The target is the bacterial flagellar assembly factor FliW.

Target sequence: MKINTTRFGELEVDNSDIITFKDGLLGFEQLTKFFIVDPGDQTLILWIQSVDDASTAFPIIEPKIFKPDYSVKLLPAELTSLSLENLNEASIYTILTIPQVVTNMSANMKAPIVINNKTKVARQIVLQDSKLEVKYEMYTELKRYIVAYTSDDSVRTNVKLDNTATEATAQTQEQAPKTNPNQNAEA

Starting binder: SRRAMVERIAAAFRRGRSLEELLRVAMRELGFDPDGPASDMTIAERAEVINLLLEALDYLRSQ

Predicted starting complex, target first:
């Protein structure tokens, strides 16, 4: 099928690639049908695009790319709601916030997207672990990705972000739809 | 070409450039001014810069 998008123009999308969120996303509960856009050839930051609203898409990334020890523990009712016995047959993504100062980018580790790869049924699930962060600043972890690659351990230990990066520059716009309404999580 | 951009960023890394410097190189490769107003870039354009940087890191790992 052909789907119009504000960010990517008209895209050809196979019906089998449509992902159904029965409860939508947080703050977008009325939007239940999405598909994943790769804006390049095998890029790491992907987009989850609404079928029904051309202007609504969120940048997403697989969290284990920057946090290999990230684990999702779903309640039994959450697994059942996705027709999953375990997470081996699921894809897990986190929604990104990419501000004007891109080194301040963050991932919502508290409310990942979980997709049953077989049925394409999905949910955004608020995890029970109180230590998980809605605003996990993962740019530093990308730097560790580089460090782990180098063949010289001394170079690895010396790689740091320039520490002048701040949120202090004017951040006038995020993407038009909020990435997660629970970023100001209820206390 | 995309491959040439990736290789130039990888070469900057091998010369010891910081991650912030590599981000600036990635911005220039895609035609953005790293000293310009950040408010002129869309979120998709910002994601594209980060994706180019990630591709260059992956290229380094494959060497």
């Amino acid at each position: 099928m052909k789907i119009n998008t504000t960010r990517f123009g008209e895209l050809e999308v196979d019906n089998s690639d449509i992902i159904t969120f029965k409860d939508g996303l947080l703050g977008f509960e009325q939007l239940t049908k999405f598909f994943i856009v790769d804006p390049g050839d095998q890029t790491l930051i992907l987009w989850i695009q609404s079928v029904d609203d051309a202007s609504t898409a969120f940048p997403i990334i697989e969290p284990k790319i920057f946090k290999p020890d990230y684990s999702v523990k779903l309640l039994p009712a959450e697994l059942t709601s996705l027709s999953l016995e375990n997470l081996n047959e699921a894809s897990i993504y986190t929604i990104l916030t990419i501000p004007q100062v891109v080194t301040n980018m963050s991932a919502n580790m508290k409310a990942p997207i979980v997709i049953n790869n077989k049925t394409k049924v999905a949910r955004q699930i608020v995890l029970q672990d109180s230590k998980l962060e809605v605003k996990y600043e993962m740019y530093t972890e990308l730097k560790r990705y580089i460090v782990a690659y180098t063949s010289d351990d001394s170079v690895r230990t010396n790689v740091k972000l320039d520490n002048t990066a701040t949120e202090a520059t004017a951040q006038t716009q995020e993407q038009a739809p909020k990435t997660n309404p629970n970023q100001n999580a209820e206390a | 070409s995309r491959r040439a951009m990736v290789e130039r960023i990888a070469a900057a890394f091998r010369r010891g450039r910081s991650l912030e410097e590599l981000l600036r190189v990635a911005m220039r490769e895609l035609g953005f001014d790293p000293d310009g107003p950040a408010s002129d870039m869309t979120i998709a354009e910002r994601a594209e810069v980060i994706n180019l940087l990630l591709e260059a890191l992956d290229y380094l790992r494959s060497q």

All structures and outcomes here are computed predictions, and none has been checked by experiment.

If I43K is tested, it is predicted to come out far behind the starting design, our first reference. I43, on the binder's third helix, rests against target W47, and with lysine there the binder cannot be placed reliably. A charged side chain is probably a poor replacement for compact hydrophobic packing against this ring.

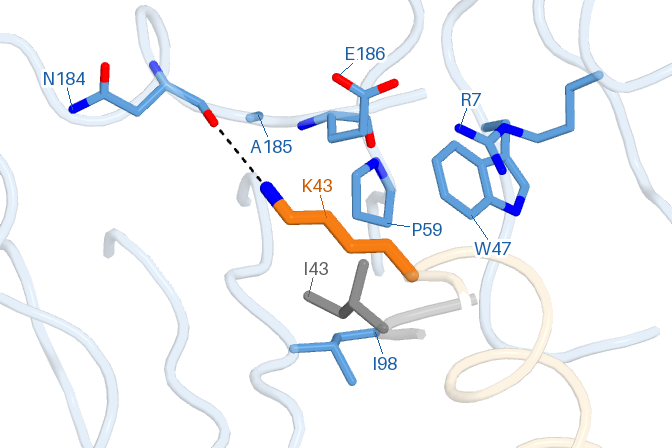
I43K near target R7, W47 and I98, with the old side chain gray, the new one orange and target residues blue. Only one of the repeated predictions is pictured each time, with dashes for its possible hydrogen bonds; a bond that most other predictions lack is treated as absent in the text.

The sequence containing F13W/E20T is predicted to bind much more loosely. In the reference, F13 on helix 1 has no consistent target partner, and E20 on helix 2 only grazes target T103. The variant has no dependable docking arrangement, which these sparse contacts do not explain, and neither substitution can be blamed alone.

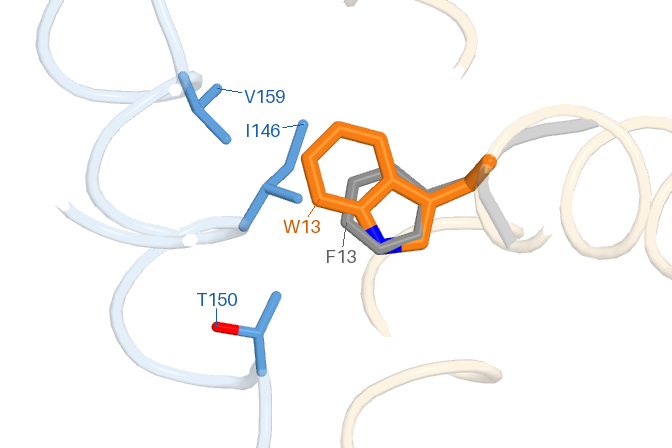
F13W, overlaid on the reference pose, near target I146, T150 and V159.

Our model estimates that R46A diminishes binding. From helix 3, R46 hydrogen-bonds to the backbone of target I98 and P99 and lies against them, Q100 and V102. Alanine can neither reach along this loop nor donate side-chain hydrogen bonds, which may be why the binder's placement becomes uncertain.

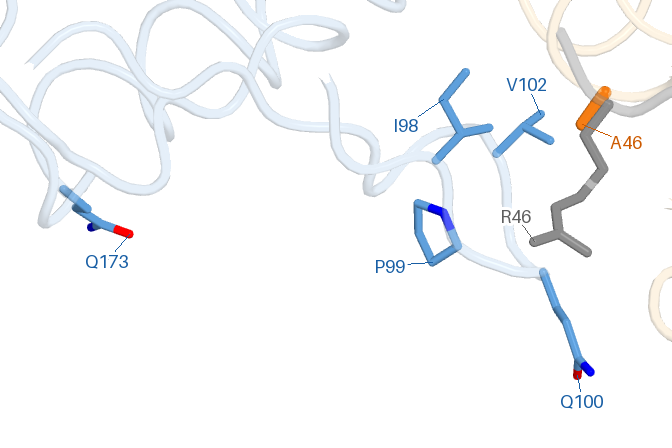
R46A beside target I98, P99, Q100 and V102.

Given N51A, the binder is expected to bind far worse. N51, also on helix 3, touches target T43 and I45 and hydrogen-bonds to the backbone of target L44 and I45. Without its amide, no convincing pose emerges. Because hydrogen bonds are directional, these plausibly fix the helix's position against the loop.

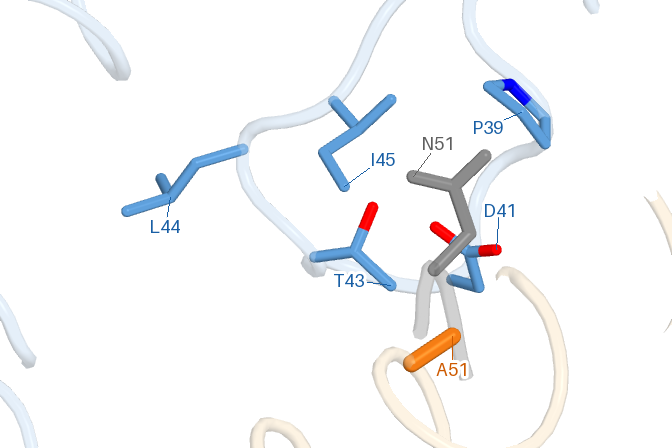
N51A beside target T43, L44 and I45.

If L23A is tested, the prediction is that it will trail the reference. L23 on helix 2 meets target V102, and trimming it to alanine leaves the docking in doubt. Leucine's length seems necessary to reach this hydrophobic spot, though it could also support the binder's own fold.

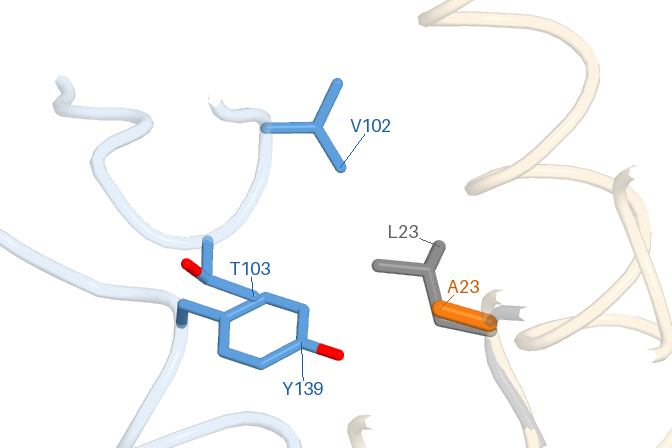
L23A, overlaid on the reference pose, near target V102, T103 and Y139.

The variant containing L57I is modelled as binding more loosely. L57, late in helix 3, sits against Y145 and I146 on a target helix. Isoleucine is just as large, yet yields no trustworthy pose. It branches nearer the backbone, which may suit both the contact and the helix less well.

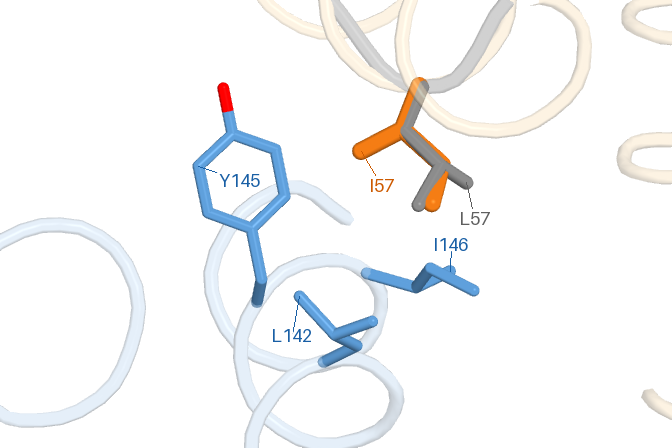
L57I, overlaid on the reference pose, near target L142, Y145 and I146.

The model estimates that L57V weakens binding too. Valine offers target Y145 and I146 less surface than leucine, and the placement is again unsettled. Valine and isoleucine both branch at the beta carbon, suggesting that shape matters here as well as hydrophobicity.

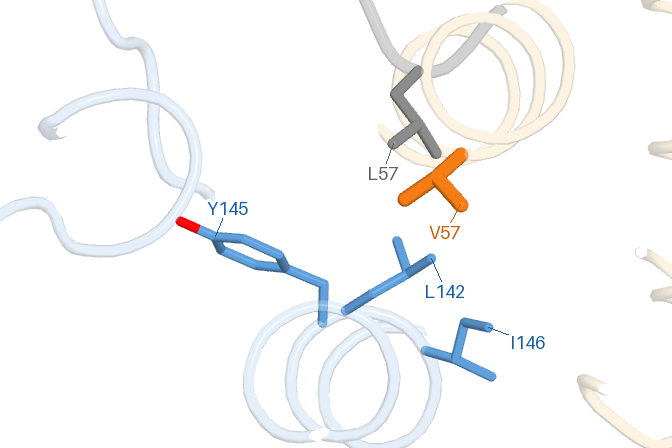
L57V beside target L142, Y145 and I146.

If the binder is given R46I, it is expected to bind worse. Isoleucine supplies more nonpolar surface than alanine, but likewise gives no reliable complex. Neither side chain can hydrogen-bond to the backbone of target I98 and P99, so arginine's reach and polar tip probably matter.

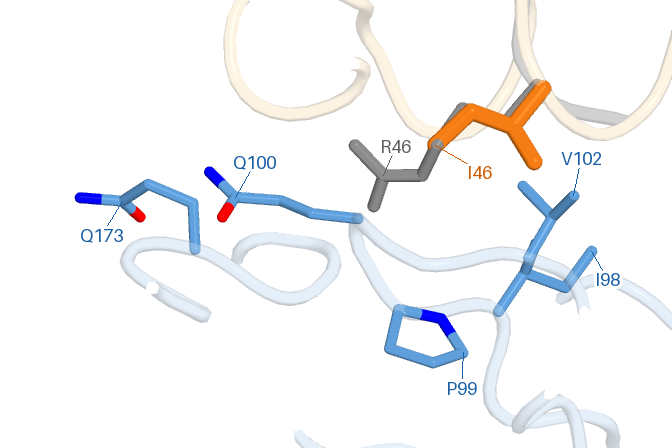
R46I, overlaid on the reference pose, near target I98, P99, Q100 and V102.

Put to the test, I43V/E45D is predicted to come out ahead, and it becomes the reference. On helix 3, V43 keeps the contact with target W47, while D45, like the glutamate before it, has no lasting target contact. Elsewhere, binder L23 gains target Y139. Valine apparently suffices beside the tryptophan, but the gain cannot be assigned to either substitution alone.

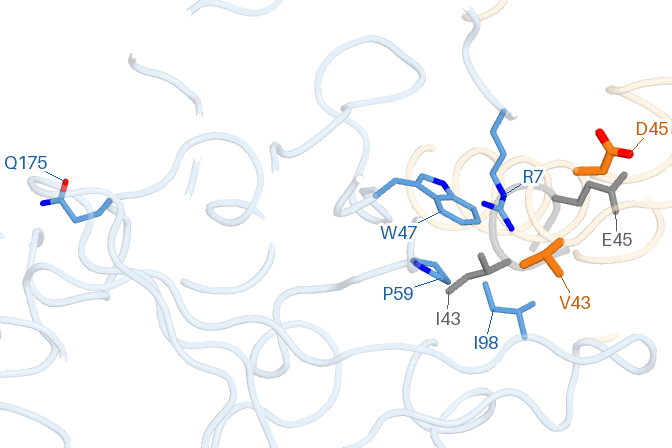
I43V/E45D with target R7, W47, P59 and I98.

The sequence that adds F13Y is predicted to bind more tightly and is carried forward. In the I43V/E45D reference, F13 already touches target I146, and tyrosine preserves this. Binder V43 picks up target A187, while binder L19, A47 and L54 lose target K143, W47 and I45, respectively. The new hydroxyl shows no hydrogen bond to the target, so the contacts do not readily explain the improvement.

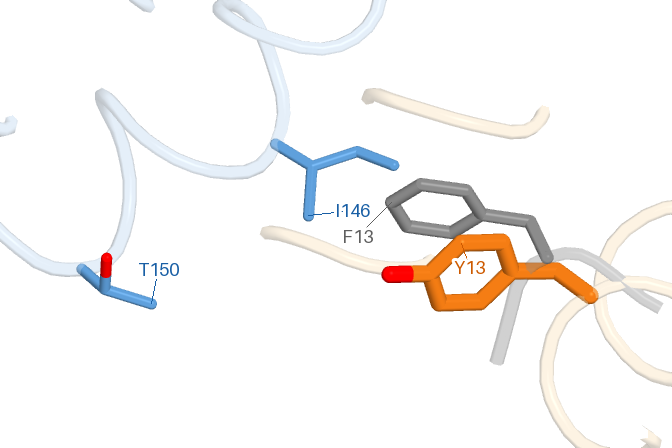
F13Y beside target I146 and T150.

By the model's estimate, A38R reduces binding. This binder loop position touches target Q100 as either alanine or arginine, but binder V43 loses target A187. The added positive charge may be unwelcome here, although the unchanged local contact offers little evidence.

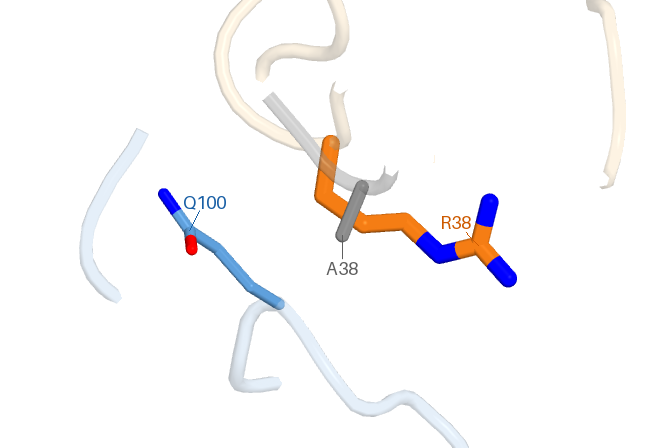
A38R beside target Q100.

With L53S, the binder is expected to bind far worse. L53 on helix 3 leans against target Y139, whereas serine finds no steady partner and the binder shifts. Binder Y13 loses target I146, and binder L19 loses target T140 and its own backbone hydrogen bond to target Y139. New contacts from binder R2, L19 and L54 to target G40, K143 and I146, respectively, apparently fail to compensate. Leucine probably helps seat the binder on the target helix.

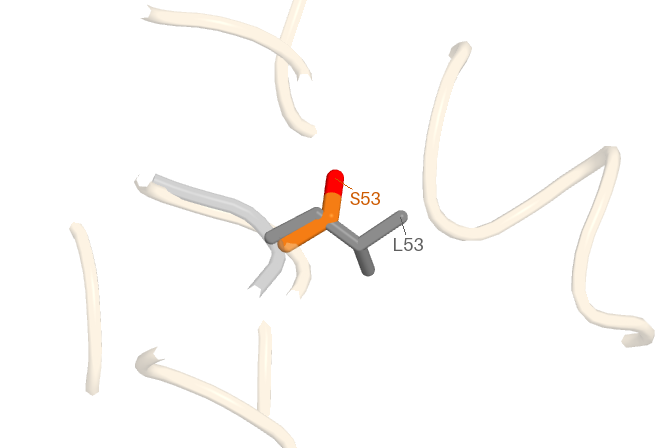
L53S, with the earlier binder overlaid on the variant's pose and no target residue near enough to draw.

If L23V/R61D is tested, it is predicted to fall far behind the reference. Binder L23 contacts target V102 and Y139. R61, near the end of helix 3, lies against target Y145 and I146 and hydrogen-bonds to that tyrosine's backbone and side chain. The variant shortens both binder residues, reverses a charge and cannot be docked with confidence. Either substitution, or both, could be responsible.

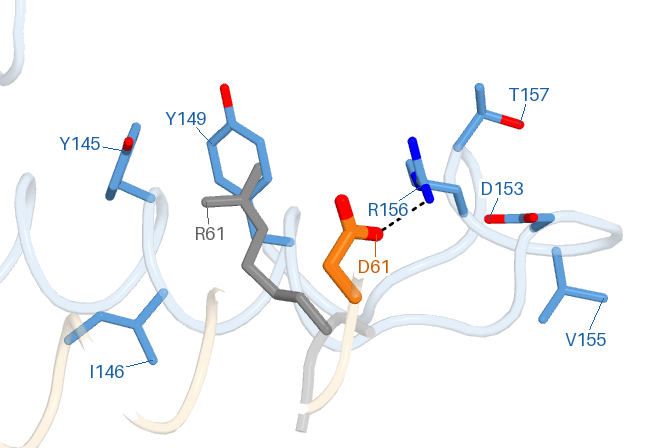
R61D near target Y145, I146, Y149 and D153.

The variant containing A38E is computed to bind more tightly and becomes the reference. Glutamate touches target Q100, just as alanine and arginine do. The opposite outcomes for glutamate and arginine suggest a preference for negative charge, though no new salt bridge or hydrogen bond appears to confirm it.

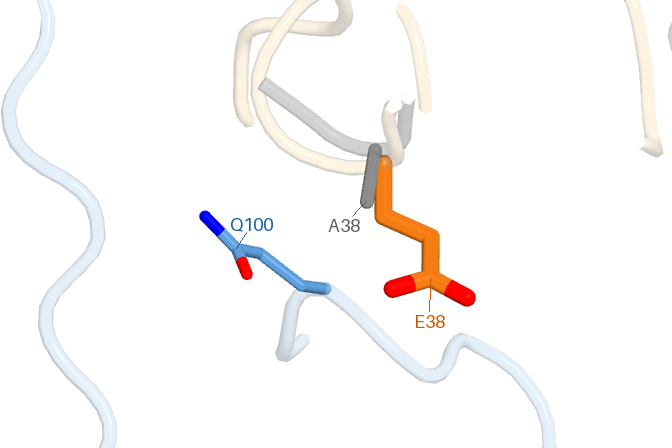
A38E beside target Q100.

Our model estimates that D58Y lowers binding. D58 on helix 3 rests against target Y145, but its replacement makes no consistent contact. The binder moves, separating its L19 from target T140 and its L23 from target Y139. The bulky ring may not fit the earlier arrangement.

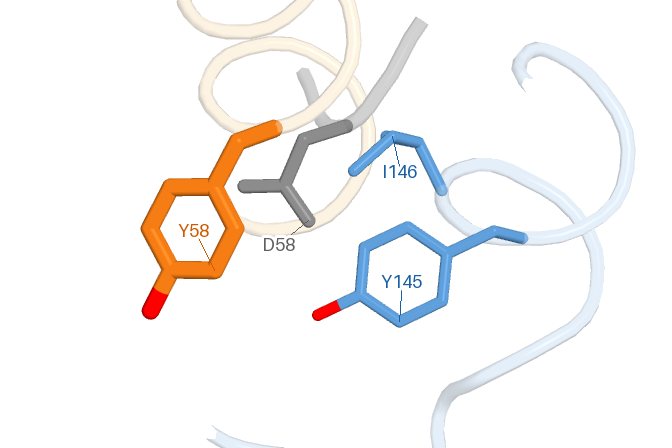
D58Y near target Y145 and I146.

The best design overall carries F13Y/A38E/I43V/E45D and is predicted to bind far better than the start, with a confidently modelled interface.

Final binder: SRRAMVERIAAAYRRGRSLEELLRVAMRELGFDPDGPESDMTVADRAEVINLLLEALDYLRSQ

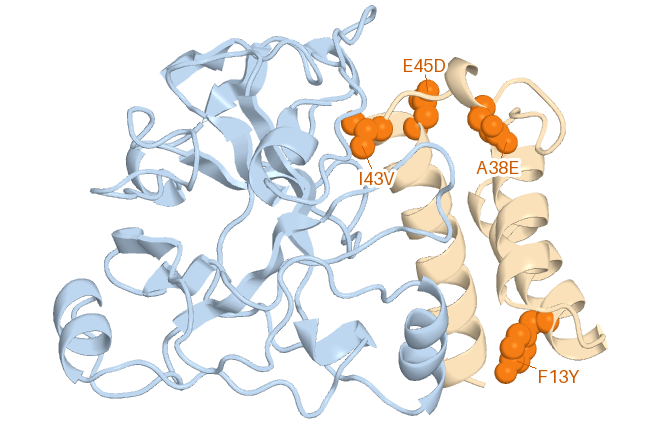
The final complex, with the target pale blue, the binder pale orange and the side chains of F13Y/A38E/I43V/E45D as orange spheres.

The predictions favor a binder whose third helix combines hydrogen bonds to the target's backbone with well-fitted hydrophobic side chains. Keep arginine at 46 for target I98 and P99, and asparagine at 51 for target L44 and I45. Leucine is favored at binder positions 23, 53 and 57, which together cover target V102, Y139, L142 and I146. Binder L19, I50 and L54 add packing, and R61 ends up bonded to the backbone of target Y145 and Y149, though no variant isolates their contributions.

Around this core, the predictions favor tyrosine at binder position 13, glutamate at 38 and a compact hydrophobic residue at 43, where valine is supported only together with D45. They argue against positive charge at 38 or 43, alanine at 23, serine at 53, beta branching at 57, tyrosine at 58 and removing the hydrogen-bonding groups at 46 or 51. F13W/E20T and L23V/R61D are disfavored as pairs.